Editing a minibinder against a flavin reductase-like protein

The target was a flavin reductase-like domain-containing protein from Alphaproteobacteria.

Target sequence: MTDDLQPLTDRALLKQRFLEGMSLVAATVNVITTDGAAGRAGTTATAMSSVSADTPKPTLLVCINESSSLTPVLLGNGTFCVNVLKDNQADVADVFASRMTHKFKDKFDGADWTPGRSGQPVISGALVAFECKLVSHNQVGTHHVCIGEVVDAVLGDNGNSLIYASREYRTTVKPD

Starting minibinder sequence: SNEEKLEQAKQQLIALFEKHREYIEEGGIEMADELEQVNNQIYAVFNQVVALLGSEELADEFVESYERPDSPKFVFPSQ

Modelled complex:
């Protein structure tokens, strides 16, 4: 009878603490875009990191949900762009996170963009856009960890990164 | 009747807007996939409202009045 409190509550508490803890972690806000034979898609994401700056081409990763409309299209195209947003682009982040109701049925109508050198949609005004070739992906639970080989980097004008932390959009300042 | 169909579609749309708001308030941008699915349902029901009203402008006014709760409620004309 006393065993009711042990292993099941431990797993639920760990998951709850993990989600709460991750909500505190500051992450860049990115729009992952793809266009190609499988179609055009895009989604706001925070699970992005550099992996290696090895020559000849650097690598990054993004994690995308198996249930996302982006996932089959990105995996089918084998190419994508990571658009790292500026702190004045929270509206773009909201469009690609589907936080607008009926206003933009095609998410790409809610942002200015042009095709990059690889044909991937590049969001205008982004801090930086990394055009990538998908080189591998591995499913962990509900997510695909996608390794991208960076084939071009489009640097934007001066500005600060859009940050997501404590379930809010934020910006960056120098600490004093 | 068309009045009954319109009222059913409007109630369905309100319920979807409430679910959308719940995802935004309880989740972060991590709920993007759930929000996308709700948005697809909203678009489908919105198109039904447009068809029943015969006017996209009237359907837009209904949606705008709901998304801004301090706005007057829109009363749809009989078909």

Nothing here was measured: every structure and every effect on binding is a prediction.

The first candidate, F17M/E30F/Y43E, was predicted to bind far worse than the starting design, which remained the incumbent. Originally, binder Phe17 in helix 1 rested on target Thr101. In helix 2, Tyr43 lay against target Lys105, and Glu30 grazed target Tyr164 and Arg167. The edited binder could not be placed reliably, and no single edit could be blamed.

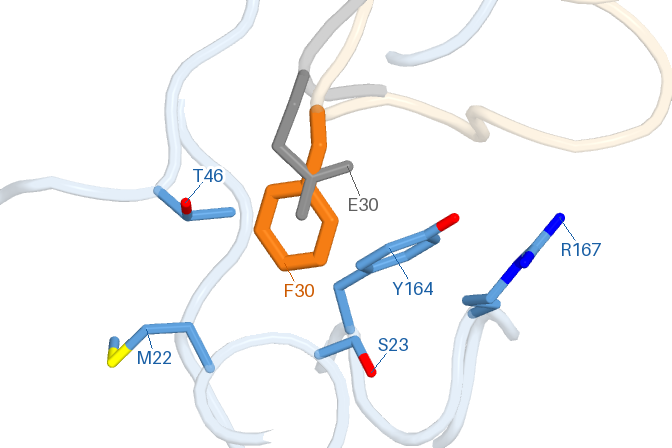
E30F near target Ser23, Tyr164 and Arg167, with the old side chain in gray, the new one in orange and target residues in blue. Here and below, any dashes link polar atoms that lie close in one sampled model; the text follows the consensus of the predictions, so the two can differ.

Carrying H20Y, the binder was expected to bind about as well as the incumbent. His20, in helix 1, had hydrogen-bonded to the backbone of target Ser98 and leaned on Arg99 and Thr101, whereas tyrosine only brushed target His102. Gains elsewhere, including a hydrogen bond from binder Glu30 to target Tyr164, may have offset the loss. Histidine stayed.

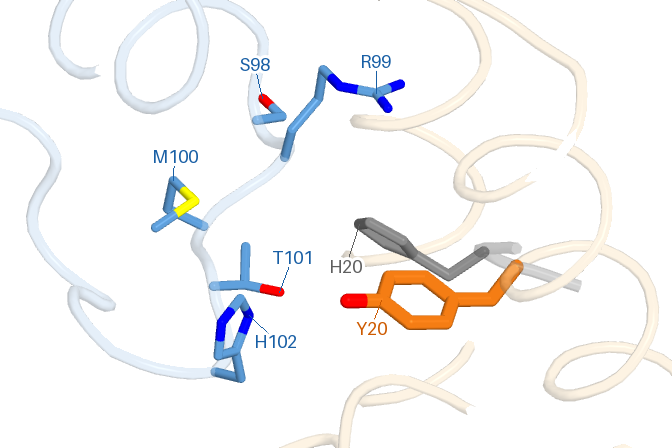
H20Y beside the target stretch from Ser98 to His102.

Y43F left the binder about equally good in the prediction. Removing the hydroxyl shifted the ring's contacts from target Lys105 to Lys103 and Phe104, while binder Gly27 and Gly28 gained backbone hydrogen bonds to target Arg99. The hydroxyl seemed dispensable, but the edit was not kept.

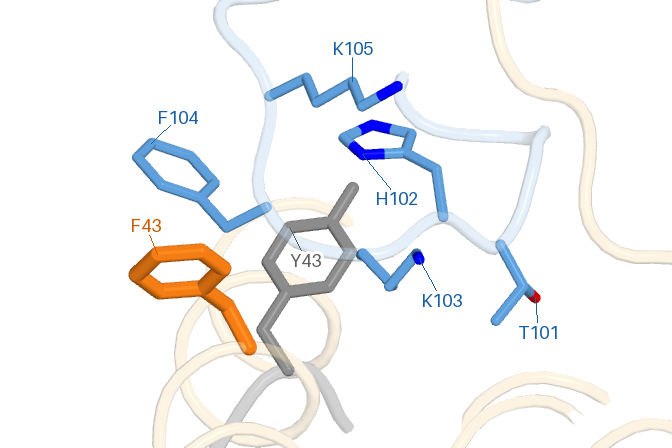
Y43F with target Lys103, Phe104 and Lys105.

With I24E/Y43W, the modelled complex was tighter, and this candidate became the incumbent. In helix 1, Ile24 had simply rested against target Arg99, whereas Glu24 met its positive charge in a salt bridge. Binder Trp43 kept the contact with target Lys105, and its larger ring also reached His102. Either charge pairing or broader packing could explain the gain, since neither edit was tried alone.

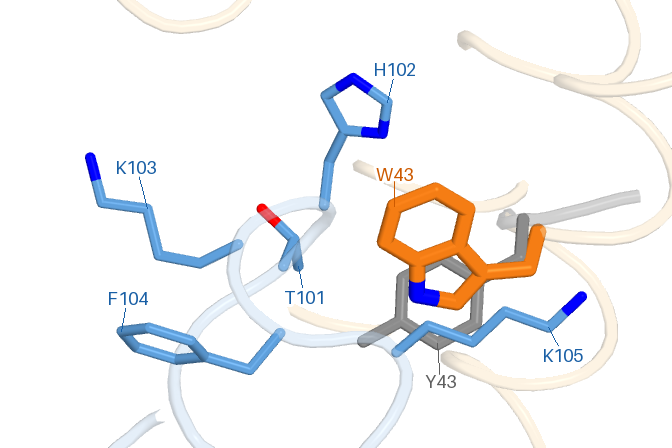
Y43W with the target loop from Thr101 to Lys105.

For E26D, the predicted change was a large drop in binding, and the edit was discarded. Glu26, at the end of binder helix 1, had only skimmed target Arg167. Aspartate keeps the charge on a shorter side chain, yet no dependable bound structure emerged. So faint a contact did not explain so large an effect.

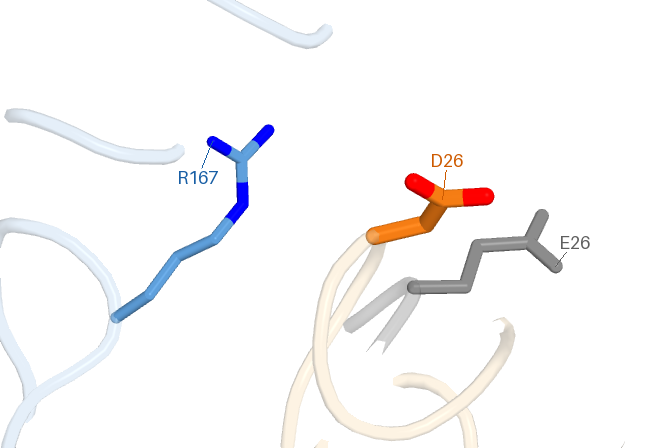
E26D next to target Arg167.

The binder with I29T was computed to fall far short of the incumbent. Ile29, at the start of helix 2, had nestled among target Val29, Thr44, Ala97, Arg99, Tyr164 and Tyr169. With threonine there, the binder found no convincing position on the target. A smaller, polar side chain probably suited this largely hydrophobic pocket poorly, since burying a hydroxyl is costly without a hydrogen-bond partner. Isoleucine stayed.

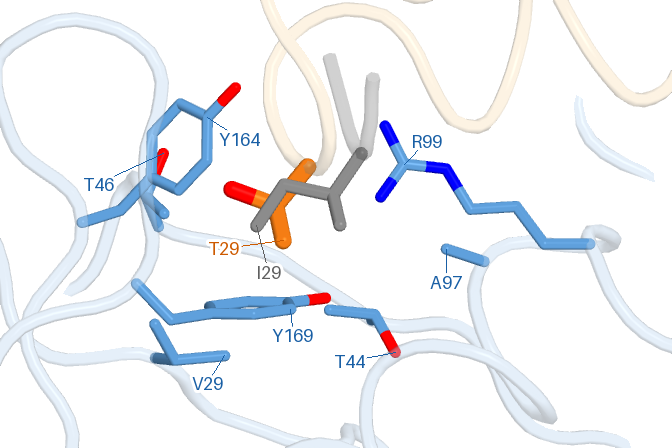
I29T among target Val29, Thr44, Ala97, Tyr164 and Tyr169.

E24Q/E26D/D60P came out worse than the incumbent in predicted binding and was set aside. Neutral Gln24 still touched target Arg99 but could not form the salt bridge, and proline in helix 3 removed the hydrogen bond from binder Asp60 to target His102. Either loss may have mattered. Binder Asp26 made a backbone hydrogen bond to target Arg167, though why this combination fared less badly than E26D alone was unclear.

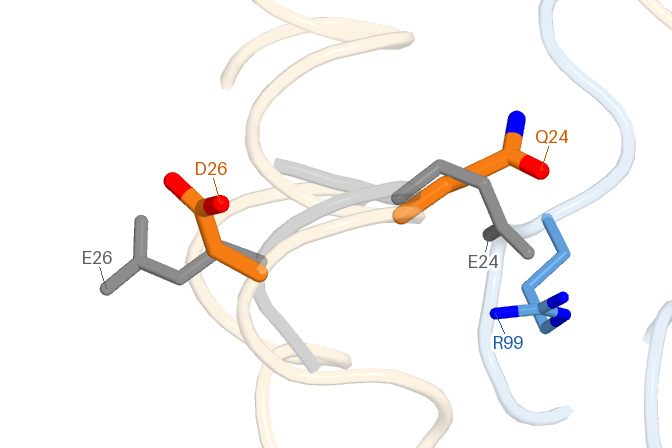
E24Q and E26D, shown with target Arg99.

Carrying E24A/L35I/F46K, the binder was predicted to bind far worse, so the incumbent stood. Ala24 offered target Arg99 a backbone hydrogen bond in place of the salt bridge. In helix 2, Ile35 preserved leucine's contacts with target Ser98 and Arg99, but Lys46 gave up the packing of Phe46 against target His102. Binder Ile29 also lost touch with target Val29 and Arg99, suggesting that the damage was spread across the interface.

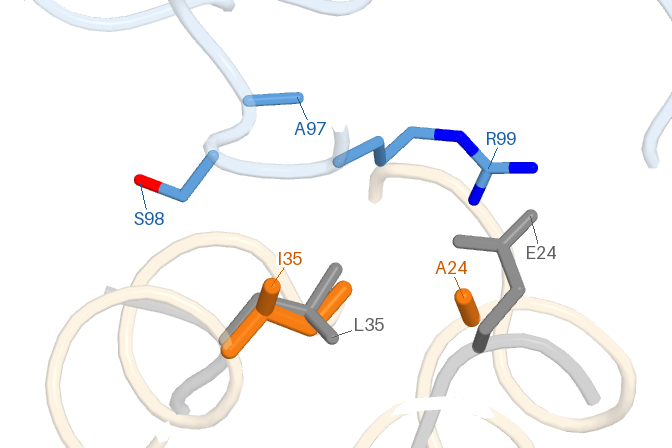
L35I and E24A beside target Ala97, Ser98 and Arg99.

D33L/L35N/Q37E left a much weaker binder in the prediction and was dropped. All three positions lay in helix 2. Asp33 had hydrogen-bonded to target Asn65 and Ser68, Leu35 had pressed against target Ser98 and Arg99, and Gln37 had scarcely reached target Ser67. Making a polar contact greasy and a greasy one polar may have spoiled the match, but there was no trustworthy complex to inspect.

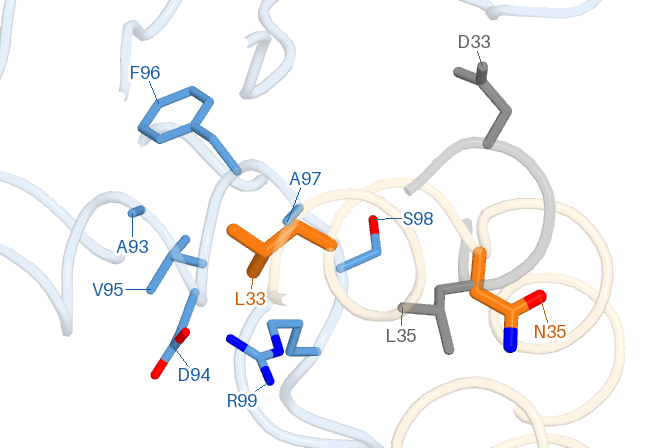
D33L and L35N, laid onto the earlier design's pose, with target residues Ala93 to Arg99.

The complex bearing N39G/D60N was expected to be looser than the incumbent's, and neither edit was kept. Asn39, midway along helix 2, had hydrogen-bonded to the backbone of target Ser98 and Met100. Glycine, lacking a side chain, merely grazed target Thr101. Binder Asn60 did not maintain aspartate's bond to target His102, and the salt bridge from binder Glu24 also disappeared. New contacts from binder Trp43 and Phe74 apparently could not compensate.

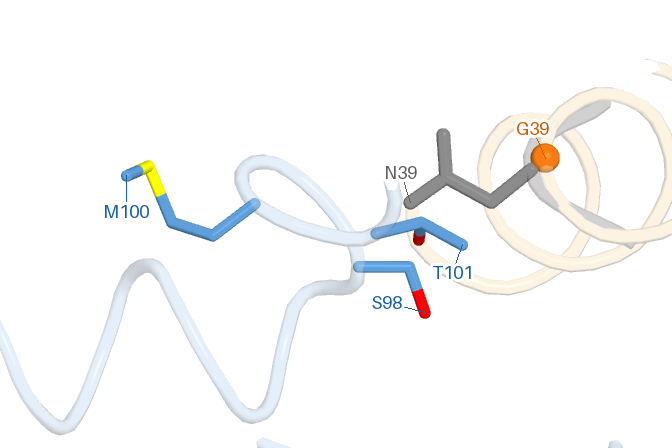
N39G with target Ser98, Met100 and Thr101.

For D33T, computed binding increased, making this candidate the incumbent. Threonine gave up aspartate's hydrogen bonds to target Asn65 and Ser68, but still sat against both and now met Ser67 too. A compact, uncharged side chain may suit this neutral polar patch because it sheds water more cheaply than a carboxylate does. A hydrogen bond in a model is not always worth preserving.

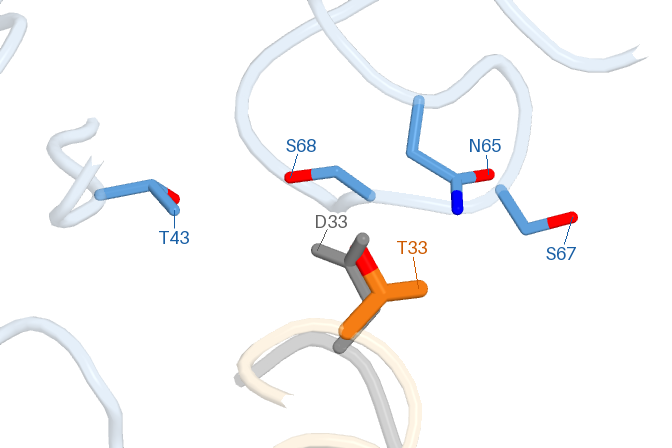
D33T with target Thr43, Asn65, Ser67 and Ser68.

The binder with I29P/F76L was predicted to underperform the incumbent and went no further. Pro29 touched target Thr44, Thr46 and Tyr164, but lost isoleucine's reach to Val29, Ala97, Arg99 and Tyr169. In the binder's tail, Leu76 gave up a faint contact with target His102. Despite new backbone hydrogen bonds, binder Glu24 lost its salt bridge. An underfilled pocket was a plausible cause, consistent with I29T, although proline was not tested alone.

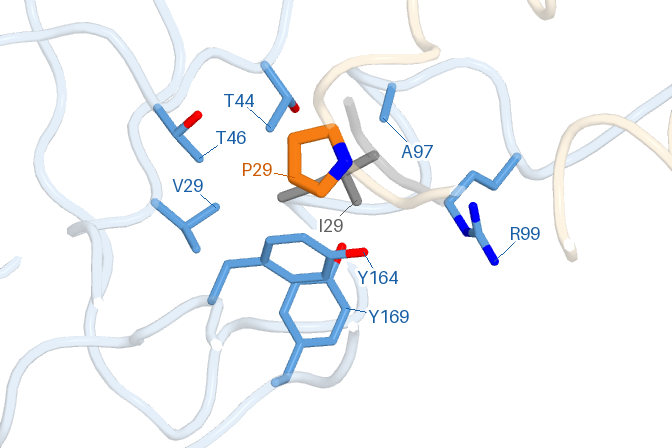
I29P among target Val29, Thr44, Thr46, Tyr164 and Tyr169.

E26K/E30L/V45I bettered the incumbent in predicted binding, and all three edits were carried forward. Where binder Glu30 had only brushed target Thr46 and Tyr164, Leu30 settled against Ser23 and Tyr164, giving the aromatic ring a nonpolar neighbor. Binder Lys26 kept the backbone hydrogen bond to target Arg167 that Glu26 had by then acquired. Neither residue at position 45, in helix 2, made lasting contact. Leucine's packing offered the most visible explanation, but its share was not isolated.

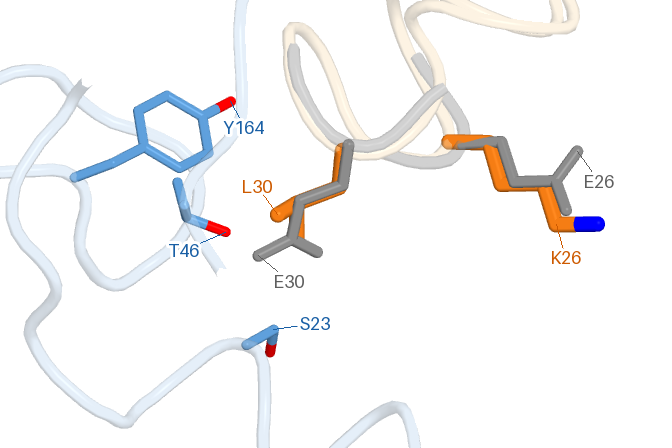
E30L and E26K, shown with target Ser23, Thr46 and Tyr164.

Carrying L30W/E36R, the binder was expected to bind far worse than the incumbent, which was retained. Glu36, in helix 2, had hydrogen-bonded to the side chain and backbone of target Ser69 and formed a salt bridge with Lys107. Arginine would bring like charges together, while tryptophan might crowd the space Leu30 had occupied beside target Ser23 and Tyr164. Both explanations remained guesses, as the candidate's placement was uncertain.

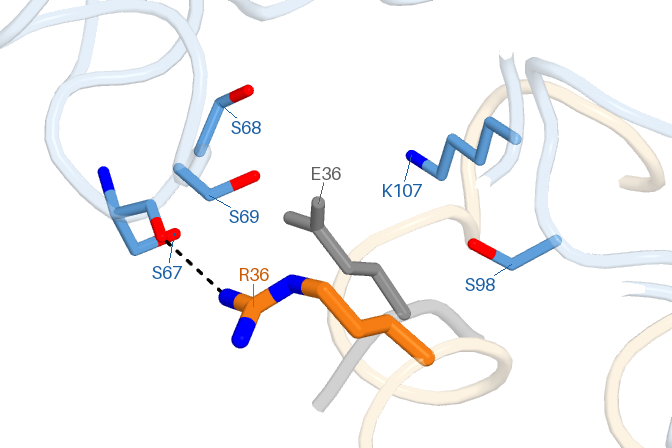
E36R near target Ser68, Ser69 and Lys107.

G28A/N39A/E67K left the binder far weaker in the model and was rejected. Ala39 could not reproduce asparagine's hydrogen bonds to the backbone of target Ser98 and Met100, and Lys67 in helix 3 lost glutamate's bond to target Thr101. Ala28, in the loop before helix 2, drew closer to target Arg99 and Tyr164, but neighboring Ile29 slipped away from target Val29 and Ala97. Any of these losses could have contributed.

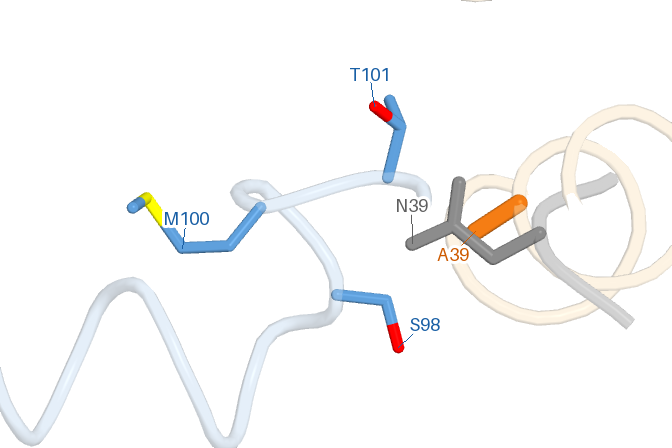
N39A with target Ser98, Met100 and Thr101.

The best design overall carried I24E/E26K/E30L/D33T/Y43W/V45I. It was predicted to bind far better than the starting design, and its interface was modelled with confidence.

Final sequence: SNEEKLEQAKQQLIALFEKHREYEEKGGILMATELEQVNNQIWAIFNQVVALLGSEELADEFVESYERPDSPKFVFPSQ

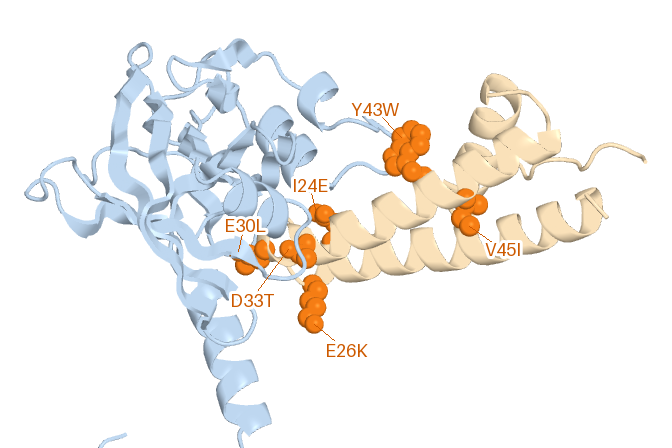
The whole final complex, with the target in pale blue, the binder in pale orange and side chains that differ from the start as orange spheres.

Against this target, the predictions favored an interface built around binder helix 2. It needed a full-sized hydrophobic side chain, Ile29, in the pocket lined by target Val29, Ala97, Tyr164 and Tyr169, and did better with neutral Thr33 than aspartate beside target Asn65, Ser67 and Ser68. Those preferences were the clearest, because single edits tested them.

Combined edits pointed, less firmly, to nonpolar binder residues at positions 30 and 35, acidic Glu24 and Glu36 facing target Arg99 and Lys107, and the amide of binder Asn39 bonding to the target backbone. Along the target loop from Thr101 to Lys105, the favored design placed aromatic Trp43 and Phe46, supported by hydrogen bonds from Asp60 and Glu67. The predictions argued against a smaller or polar residue at binder position 29 and aspartate at 26, and against combinations that removed the Asn39 amide or neutralized or reversed the acids at 24, 36, 60 and 67.